Client: What is the target, and what are we starting from?

Consultant: The target is a bacterial DUF2789 domain-containing protein, "DUF" meaning a domain of unknown function. The binder is a nanobody, a single antibody domain that usually reaches its target through three variable loops, CDR1 to CDR3. Every verdict on binding here, like every structure, is computed rather than measured. Residues are numbered straight along each chain, not by an antibody scheme.

Target sequence: MDTVIPDFTSLFAQLGLDNDDRAIEQFIDTHKLPANVRIAEAPYWNTSQRLFFEEAITQDAQWAETIEHLDSALHM
Starting nanobody sequence: QVQLQESGGGLVQAGGSLRLSCAVSGITDRIKYSYWYRQAPGKQRELVAIISGSGKARYADSAKGRFTISRDNTKNTVYLQMDNLKPEDTAVYYCNAESSGSRYWGQGTQVTVSS

Predicted structure:
């Protein structure tokens, strides 16, 4: 059964971050990005996290929409 | 089957107000995040507002101070109150909802703001 569910909870787990609702909200509030910095270019990712974004954006369409939602939220 | 139905769009003069609704049916889990996007002709879709399951609202700079996102958990309905509308707000507005790892889109509702 291949039921990967691409939501914020799953995305944060993939990034190795706390993924309960409060932790996700706190992350968004404390990691805002300037308008000219896309999420994959953010300065706070470690090497594994940066590799994940590069692979997911170019190779794995299932994550692309969820990554775009997070990218957008970080610019609000 | 989960369905999202937007309503409340229409034609309005600049300075006017509209309230968009997004009714969610068929969902068995709590809605975790709800979003309003908009897309004007020839432009990229942009996120306008987010509301979390706890009720925390976030807004794009273009919407701050004029738009208010809210939700009614008893009706599984998300609202976007749009005040002081400008011609630049003309777009198709889409709701999107996230629940237990699934995301759902509505069909969109047209908002047209005339000068």
């Amino acid at each position: 059964m291949d039921t990967v569910i691409p939501d914020f909870t799953s995305l944060f787990a993939q990034l190795g971050l706390d993924n309960d609702d409060r932790a996700i909200e706190q992350f968004i509030d404390t990691h805002k990005l300037p308008a000219n910095v896309r999420i994959a270019e953010a300065p706070y990712w470690n090497t594994s996290q940066r590799l994940f974004f590069e692979e997911a954006i170019t190779q794995d369409a299932q994550w692309a929409e969820t990554i775009e939602h997070l990218d957008s939220a970080l610019h609000m | 089957q989960v369905q999202l139905q937007e309503s409340g769009g229409g034609l309005v003069q600049a300075g006017g107000s509209l309230r968009l609704s997004c009714a969610v049916s068929g969902i068995t889990d709590r809605i975790k995040y709800s979003y309003w996007y908009r897309q004007a002709p020839g432009k990229q879709r942009e996120l306008v507002a987010i509301i979390s399951g706890s009720g925390k609202a976030r807004y794009a700079d273009s919407a701050k101070g004029r738009f208010t996102i809210s939700r009614d958990n008893t009706k599984n309905t998300v609202y976007l109150q749009m005040d002081n509308l400008k011609p630049e707000d003309t777009a198709v507005y889409y709701c999107n909802a996230e629940s237990s790892g699934s995301r759902y889109w509505g069909q969109g509702t047209q908002v047209t703001v005339s000068s």

Client: Which part of the target matters here?

Consultant: The site is mostly helical, with loop residues at its edges. It offers oily side chains, F8, I24, I28 and M76, alongside acidic ones, D21, E25, D29 and E65. The target's V4 to D7 stretch and H69 also belong to it. For the starting nanobody, the model gives no trustworthy placement, so its contacts can't be described.

Client: Take S54N first, in the binder's CDR2. Does it raise, lower or preserve binding?

Consultant: It is predicted to preserve it, roughly. Asparagine is a larger polar side chain than serine, but neither residue can be assigned a contact, because neither design has a reliable pose. The contacts therefore can't explain the result. The parent sequence stays as it was, with S54.

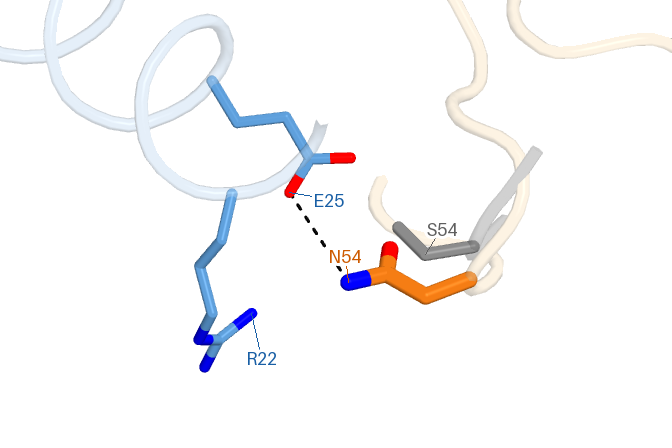
Close-up of S54N, with the old side chain in gray, the new one in orange and target residues R22 and E25 in blue. Each close-up shows one of several predicted models, with close polar atoms joined by dashes; a bond that most other predictions lack is treated as absent in the text.

Client: Where does S102N, in CDR3, land relative to the parent sequence?

Consultant: About on par, by prediction. This is again serine to asparagine, one small polar side chain to a somewhat larger one. With no dependable pose before or after, nothing can be said about what either residue does at the interface. S102 stays.

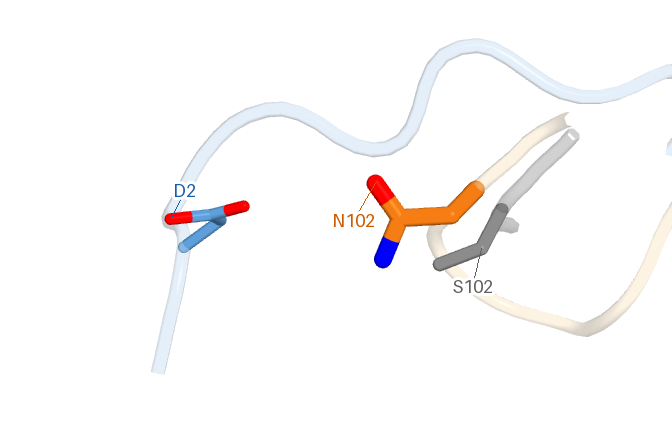
Close-up of S102N, showing the old and new side chains with target residue D2.

Client: If we swap in R58W, in CDR2, does the binder hold onto the target any differently?

Consultant: Yes, it is predicted to hold on better. R58 had no contact that could be trusted. W58 now has a confident placement: it lies against the target's E25, I28 and M76 and hydrogen-bonds to D29. A likely reason is that tryptophan suits this mixed patch, with a broad aromatic surface for I28 and M76 and a polar group for D29. W58 is carried into the parent sequence.

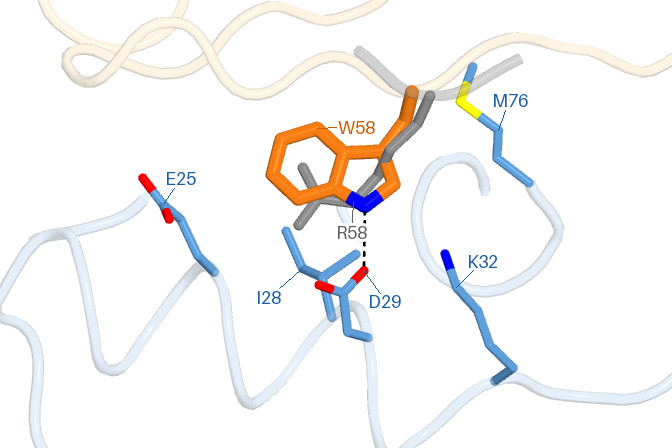
Close-up of R58W, showing the old and new side chains with target residues E25, I28, D29, K32 and M76.

Client: Where does S52L, also in CDR2, stand relative to that new parent sequence?

Consultant: Far behind it, by prediction. In the parent sequence, S52 touches the target's E25 and hydrogen-bonds to it. With L52, the confident pose disappears, so no replacement contact can be named. Leucine is bulkier than serine and wholly oily, which probably makes it a poor neighbor for a charged glutamate. S52 is kept.

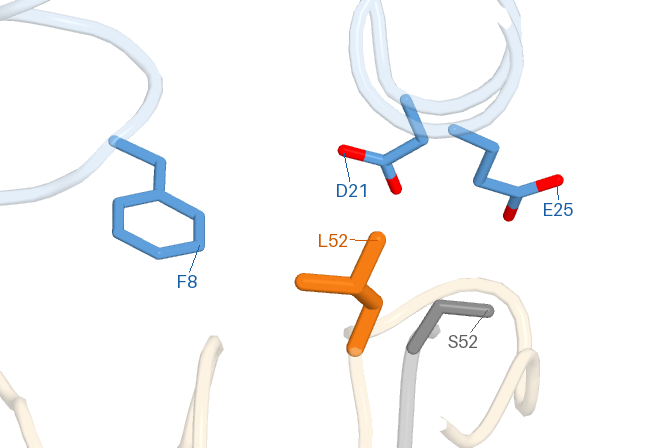
Close-up of S52L, showing the old and new side chains with target residues F8, D21 and E25.

Client: Now CDR1. Does Y33F raise, lower or preserve binding?

Consultant: It is predicted to raise it. Y33 rests on the target's F8 and I24, and its side chain hydrogen-bonds to the backbone of E25. F33 gives up that bond but keeps F8 and I24 and adds I28. The model also loses a salt bridge from the binder's R45 to E65 and a contact from W105 to the same residue. The gain despite those losses suggests that a purely oily ring suits this oily pocket. F33 joins the parent sequence.

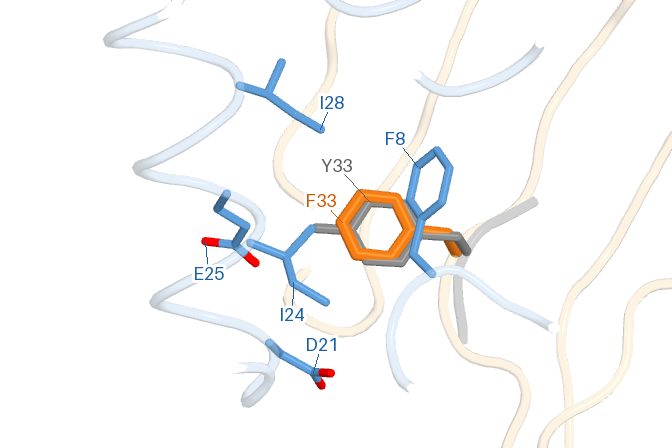
Close-up of Y33F, showing the old and new side chains with target residues F8, D21, I24, E25 and I28.

Client: Back to position 52. Where does S52H land?

Consultant: Far below the parent sequence, by prediction. S52 is still the residue that touches and hydrogen-bonds to the target's E25. H52 leaves the design without a confident pose. Histidine is polar and can form hydrogen bonds, so polarity alone does not seem to be enough here; its greater size is a plausible problem. S52 stays.

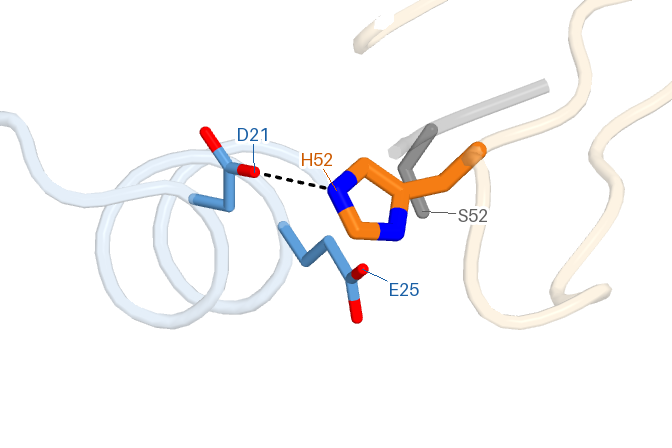
Close-up of S52H, showing the old and new side chains with target residues D21 and E25.

Client: If we swap in S102I, in CDR3, does the binder hold on any differently?

Consultant: Not really; the prediction is about the same. Now that there is a pose to read, S102 makes only slight contact with the target's V4, I5 and D7. I102 settles against V4 instead. That is a sensible oily pairing, but it is probably too small a gain at the edge of the interface to matter. The parent sequence keeps S102.

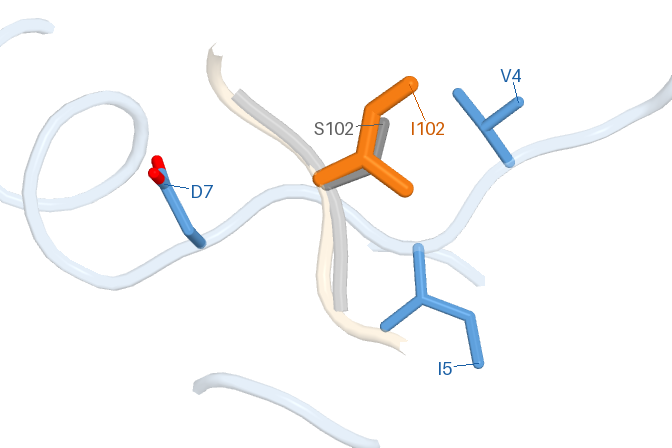
Close-up of S102I, showing the old and new side chains with target residues V4, I5 and D7.

Client: Next, two CDR3 changes together, E98K plus G101K. Where does that design stand?

Consultant: Behind the parent sequence, by prediction. E98 sits near the target's D7, a pairing of like charges, yet it also touches F8 and hydrogen-bonds to that residue's backbone. K98 eases the charge clash and reaches T66 and H69, but loses the bond to F8. G101 hydrogen-bonds to D7 through its own backbone; K101 has only a faint contact with I5. Losing those backbone bonds may explain the drop, but the two changes can't be separated. Neither is kept.

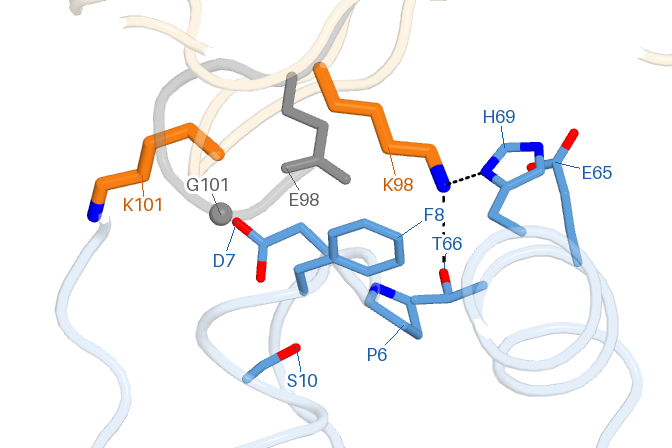
Close-up of E98K and G101K, showing the old and new side chains with target residues P6, D7, F8, S10, E65, T66 and H69.

Client: Does R103S, in CDR3, raise, lower or preserve binding?

Consultant: It is predicted to raise it. R103 lies against the target's I5, P6, D7, T66 and H69, hydrogen-bonds to H69, and pairs with I5 backbone to backbone. S103 keeps only that backbone pairing. Elsewhere, the binder's Y35 gains contact with H69, and W105 regains contact with E65. On a simple count, the side chain at 103 does less than before, so the contacts don't really explain the improvement. S103 is carried forward.

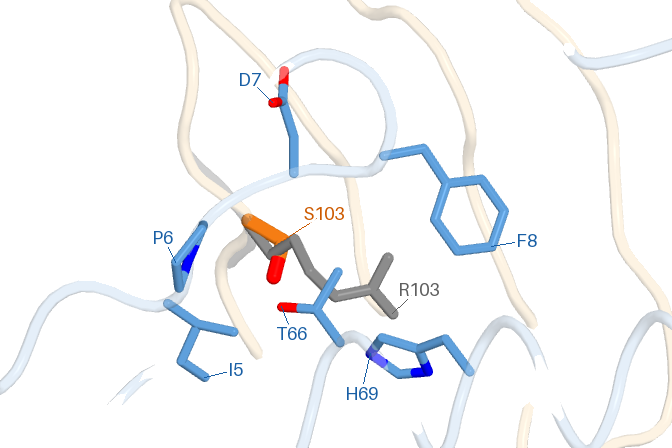
Close-up of R103S, showing the old and new side chains with target residues I5, P6, D7, F8, T66 and H69.

Client: Where does W58F plus S103W land, one change in CDR2 and one in CDR3?

Consultant: Below the parent sequence, by prediction. F58 still touches the target's I28 and gains M76, but it loses E25 and the hydrogen bond to D29, which phenylalanine's side chain cannot make. W103 brings new contacts with F8, E65 and H69 and a hydrogen bond to T66, while the backbone pairing with I5 goes. The lost bond to D29 may contribute, but the pair doesn't show which change does the harm. W58 and S103 both stay.

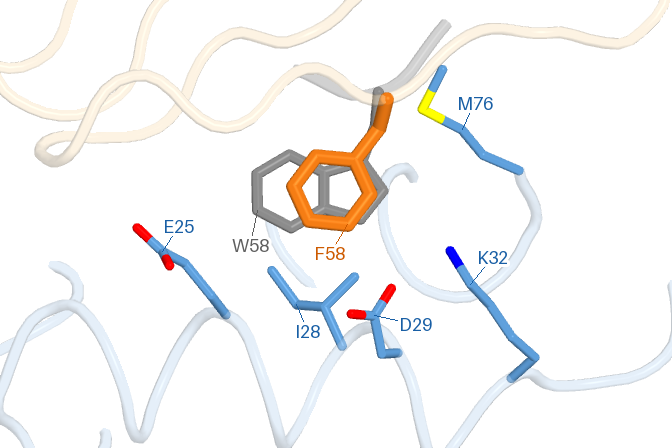
Close-up of W58F, showing the old and new side chains with target residues E25, I28, D29, K32 and M76.

Client: If we swap in Y35E plus G101A, in CDR1 and CDR3, does the binder hold on any differently?

Consultant: Yes, it is predicted to lose much of its hold. Y35 rests on the target's F8 and H69, while G101 uses its backbone to hydrogen-bond with D7 and S10. With both changes in place, no confident pose survives. Glutamate puts a negative charge where an aromatic ring met F8, which is a plausible fault, but alanine at 101 could also be responsible. Both original residues are retained.

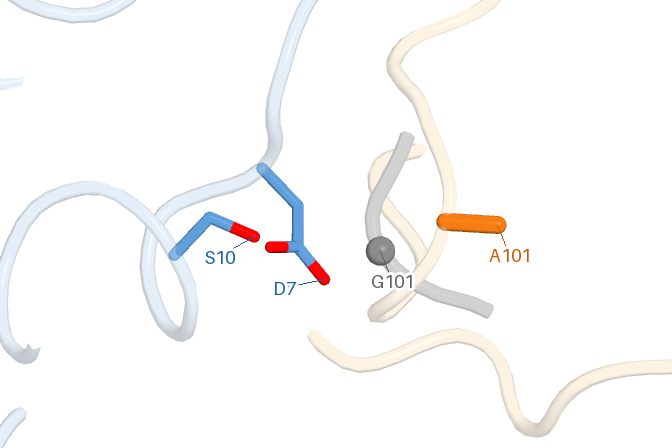
Close-up of G101A, with the variant laid onto the earlier design's pose and target residues D7 and S10 drawn.

Client: Where does S102T stand, in CDR3?

Consultant: About level with the parent sequence, by prediction. S102 only grazes the target's V4, I5, P6 and D7. T102 makes a firmer contact with V4, helped perhaps by its extra methyl group, without a clear predicted benefit. The parent sequence is unchanged.

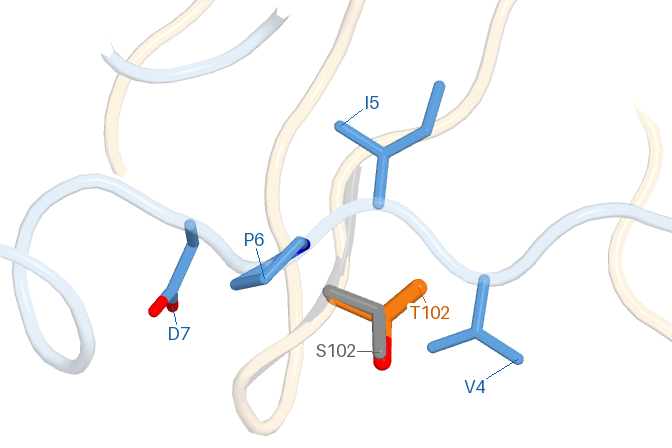
Close-up of S102T, showing the old and new side chains with target residues V4, I5, P6 and D7.

Client: Does F33W, in CDR1, raise, lower or preserve binding?

Consultant: It is predicted to preserve it, more or less. F33 covers the target's F8, I24 and I28. W33 keeps all three, adds E25 and hydrogen-bonds to D21. Against that, the binder's R30 loses its salt bridge with D21, and G101 loses its backbone bond to S10. These gains and losses may roughly cancel. F33 stays.

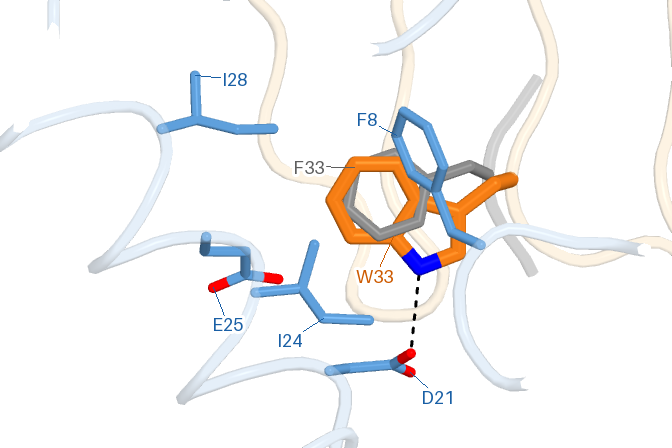
Close-up of F33W, showing the old and new side chains with target residues F8, D21, I24, E25 and I28.

Client: Where does G101F, in CDR3, land?

Consultant: Far below the parent sequence, by prediction. G101 hydrogen-bonds to the target's D7 and S10 through its backbone. F101 loses those bonds and comes only marginally near I5. The binder's E98 also loses its bond to the backbone of F8, and S103 its pairing with I5. Here the change at 101 stands alone, so the loss belongs to it. Glycine has no side chain, and a large ring in its place probably disturbs this stretch of loop. G101 is kept.

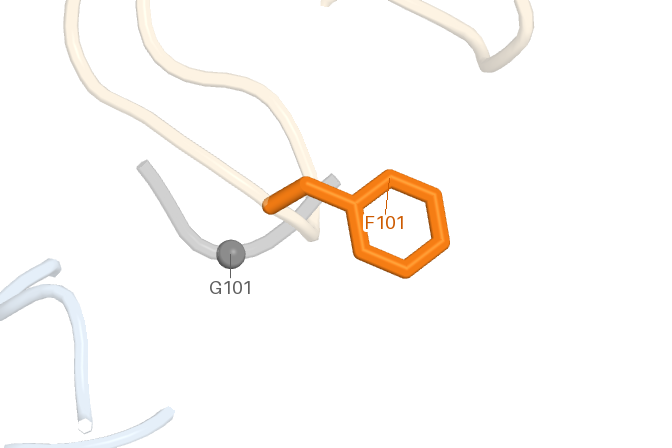
Close-up of G101F, with the old binder laid onto the new pose and no target residue close enough to be drawn.

Client: If we swap in G101M instead, does the binder hold on any differently?

Consultant: Yes, it is predicted to lose hold badly. The backbone bonds from G101 to the target's D7 and S10 disappear, and M101 has just a weak contact with I5. S103 again loses its backbone pairing with I5. Methionine is flexible and not aromatic, so the likely common problem is having a sizable side chain here at all. G101 remains.

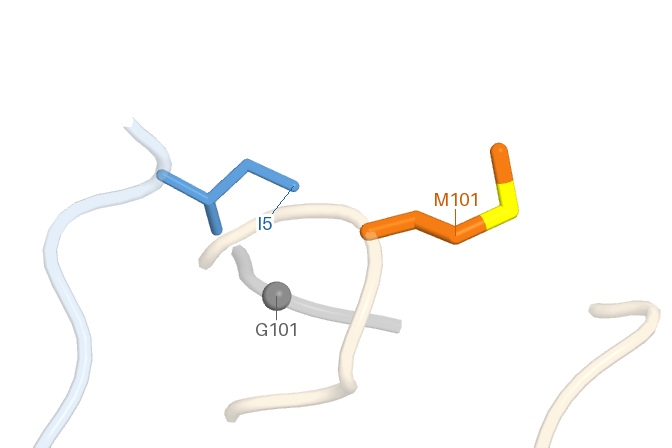
Close-up of G101M, with the old binder laid onto the new pose and target residue I5 drawn.

Client: Where does S52V, in CDR2, stand?

Consultant: Far behind the parent sequence, by prediction. S52 both touches the target's E25 and hydrogen-bonds to it. V52 still touches E25, but its oily side chain cannot make the bond. Its extra bulk beside a charged residue probably counts against it too. S52 stays.

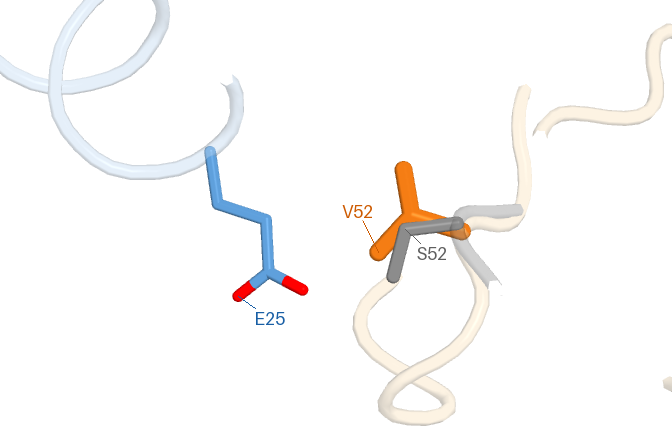
Close-up of S52V, showing the old and new side chains with target residue E25.

Client: Does Y35H plus N96L, in CDR1 and CDR3, raise, lower or preserve binding?

Consultant: It is predicted to raise it. Y35 touches the target's F8 and H69; H35 keeps only F8. At 96, both asparagine and leucine make only slight contact with H69. Elsewhere, the binder's L47 gains A73, E98 regains contact with F8 and S103 touches I5, while Y37 loses a hydrogen bond to H69 and W105 its contact with E65. The direct contacts don't explain the gain, and neither change can be given the credit alone. H35 and L96 enter the parent sequence together.

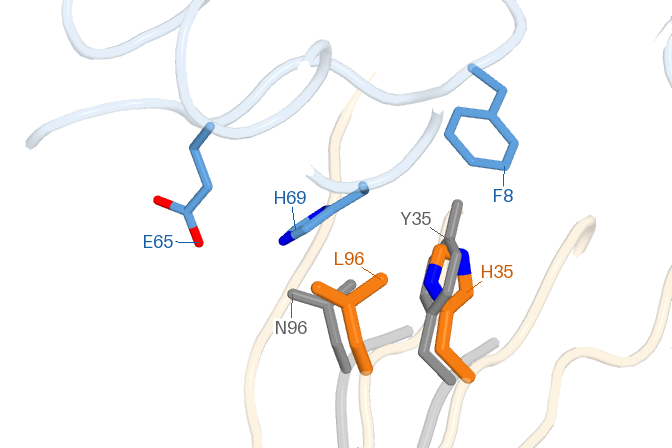
Close-up of Y35H and N96L, showing the old and new side chains with target residues F8, E65 and H69.

Client: Where does S52D, in CDR2, land?

Consultant: Far below the parent sequence, by prediction. The contact and hydrogen bond from S52 to the target's E25 give way to a design with no confident pose. Aspartate is only modestly larger than serine, but it is negatively charged, so repulsion from E25 is a likely cause. S52 is retained.

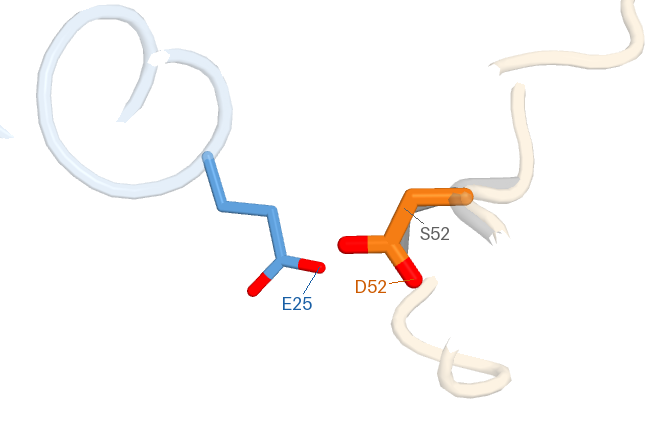
Close-up of S52D, with the variant laid onto the earlier design's pose and target residue E25 drawn.

Client: If we swap in S52A plus K56R, both in CDR2, does the binder hold on any differently?

Consultant: Not really; the prediction is about the same. A52 still touches the target's E25 but loses the hydrogen bond. R56 keeps the salt bridge with D29, as expected of another positive side chain, but loses its contact with E25, while F33 gains one there. Small, uncharged alanine may be tolerated, or arginine may compensate for it; the pair can't tell us which. The parent sequence keeps S52 and K56.

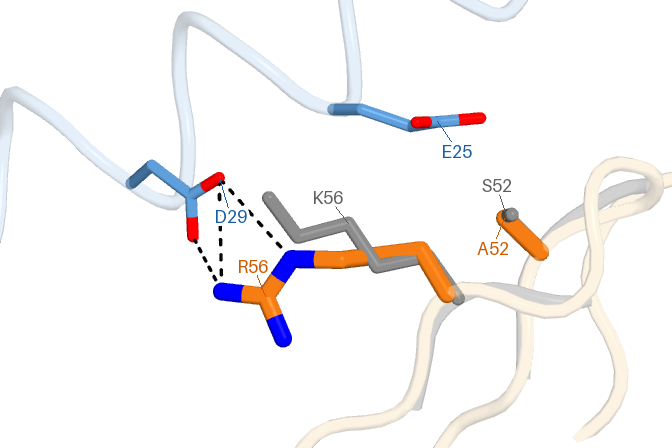
Close-up of K56R and S52A, showing the old and new side chains with target residues E25 and D29.

Client: Which sequence comes out best overall?

Consultant: The parent sequence that includes H35 and L96. It differs from the starting nanobody by Y33F, Y35H, R58W, N96L and R103S. It is predicted to bind far better than the start, with a confident interface, though whether it really binds is unknown.

Best predicted sequence: QVQLQESGGGLVQAGGSLRLSCAVSGITDRIKFSHWYRQAPGKQRELVAIISGSGKAWYADSAKGRFTISRDNTKNTVYLQMDNLKPEDTAVYYCLAESSGSSYWGQGTQVTVSS

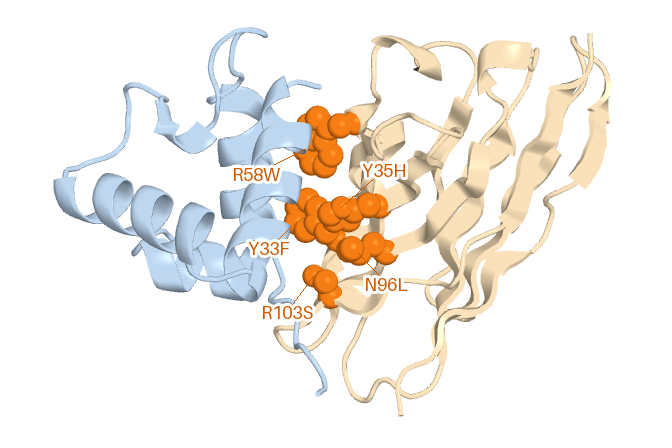
The whole final complex, with the target in pale blue, the binder in pale orange and the side chains that differ from the start as orange spheres.

Client: So what does this target want from a binder?

Consultant: For the oily patch, the predictions favor aromatic side chains in CDR1 and CDR2. F33 covers the target's F8, I24 and I28, and tryptophan does about as well there. W58 meets I28 and M76 while hydrogen-bonding to D29. Phenylalanine at 58 was tried only alongside another change, so its cost is uncertain.

Around that patch, the target's acids call for positive charge. In the final model, R30 and K32 pair with D21, R45 with E65, and K56 with D29. Of these, only K56 was varied, and arginine kept its salt bridge.

Client: And where should we be careful?

Consultant: At 52, beside E25, the predictions favor a small, uncharged residue. Serine serves well, while leucine, histidine, valine and aspartate all cost a great deal; alanine is possible, but was seen only with K56R. At 101, keep glycine, whose backbone bonds to D7 and S10. Phenylalanine and methionine there are both strongly disfavored, and the paired designs with lysine or alanine also fell.

At 103, serine is favored over arginine, for reasons the contacts leave open. Position 102 is forgiving: isoleucine and threonine changed little. Histidine at 35 and leucine at 96 are favored only as a pair. S54 bonds to E25 in the final model, but its one change was tried before there was a reliable pose, so that position is still an open question.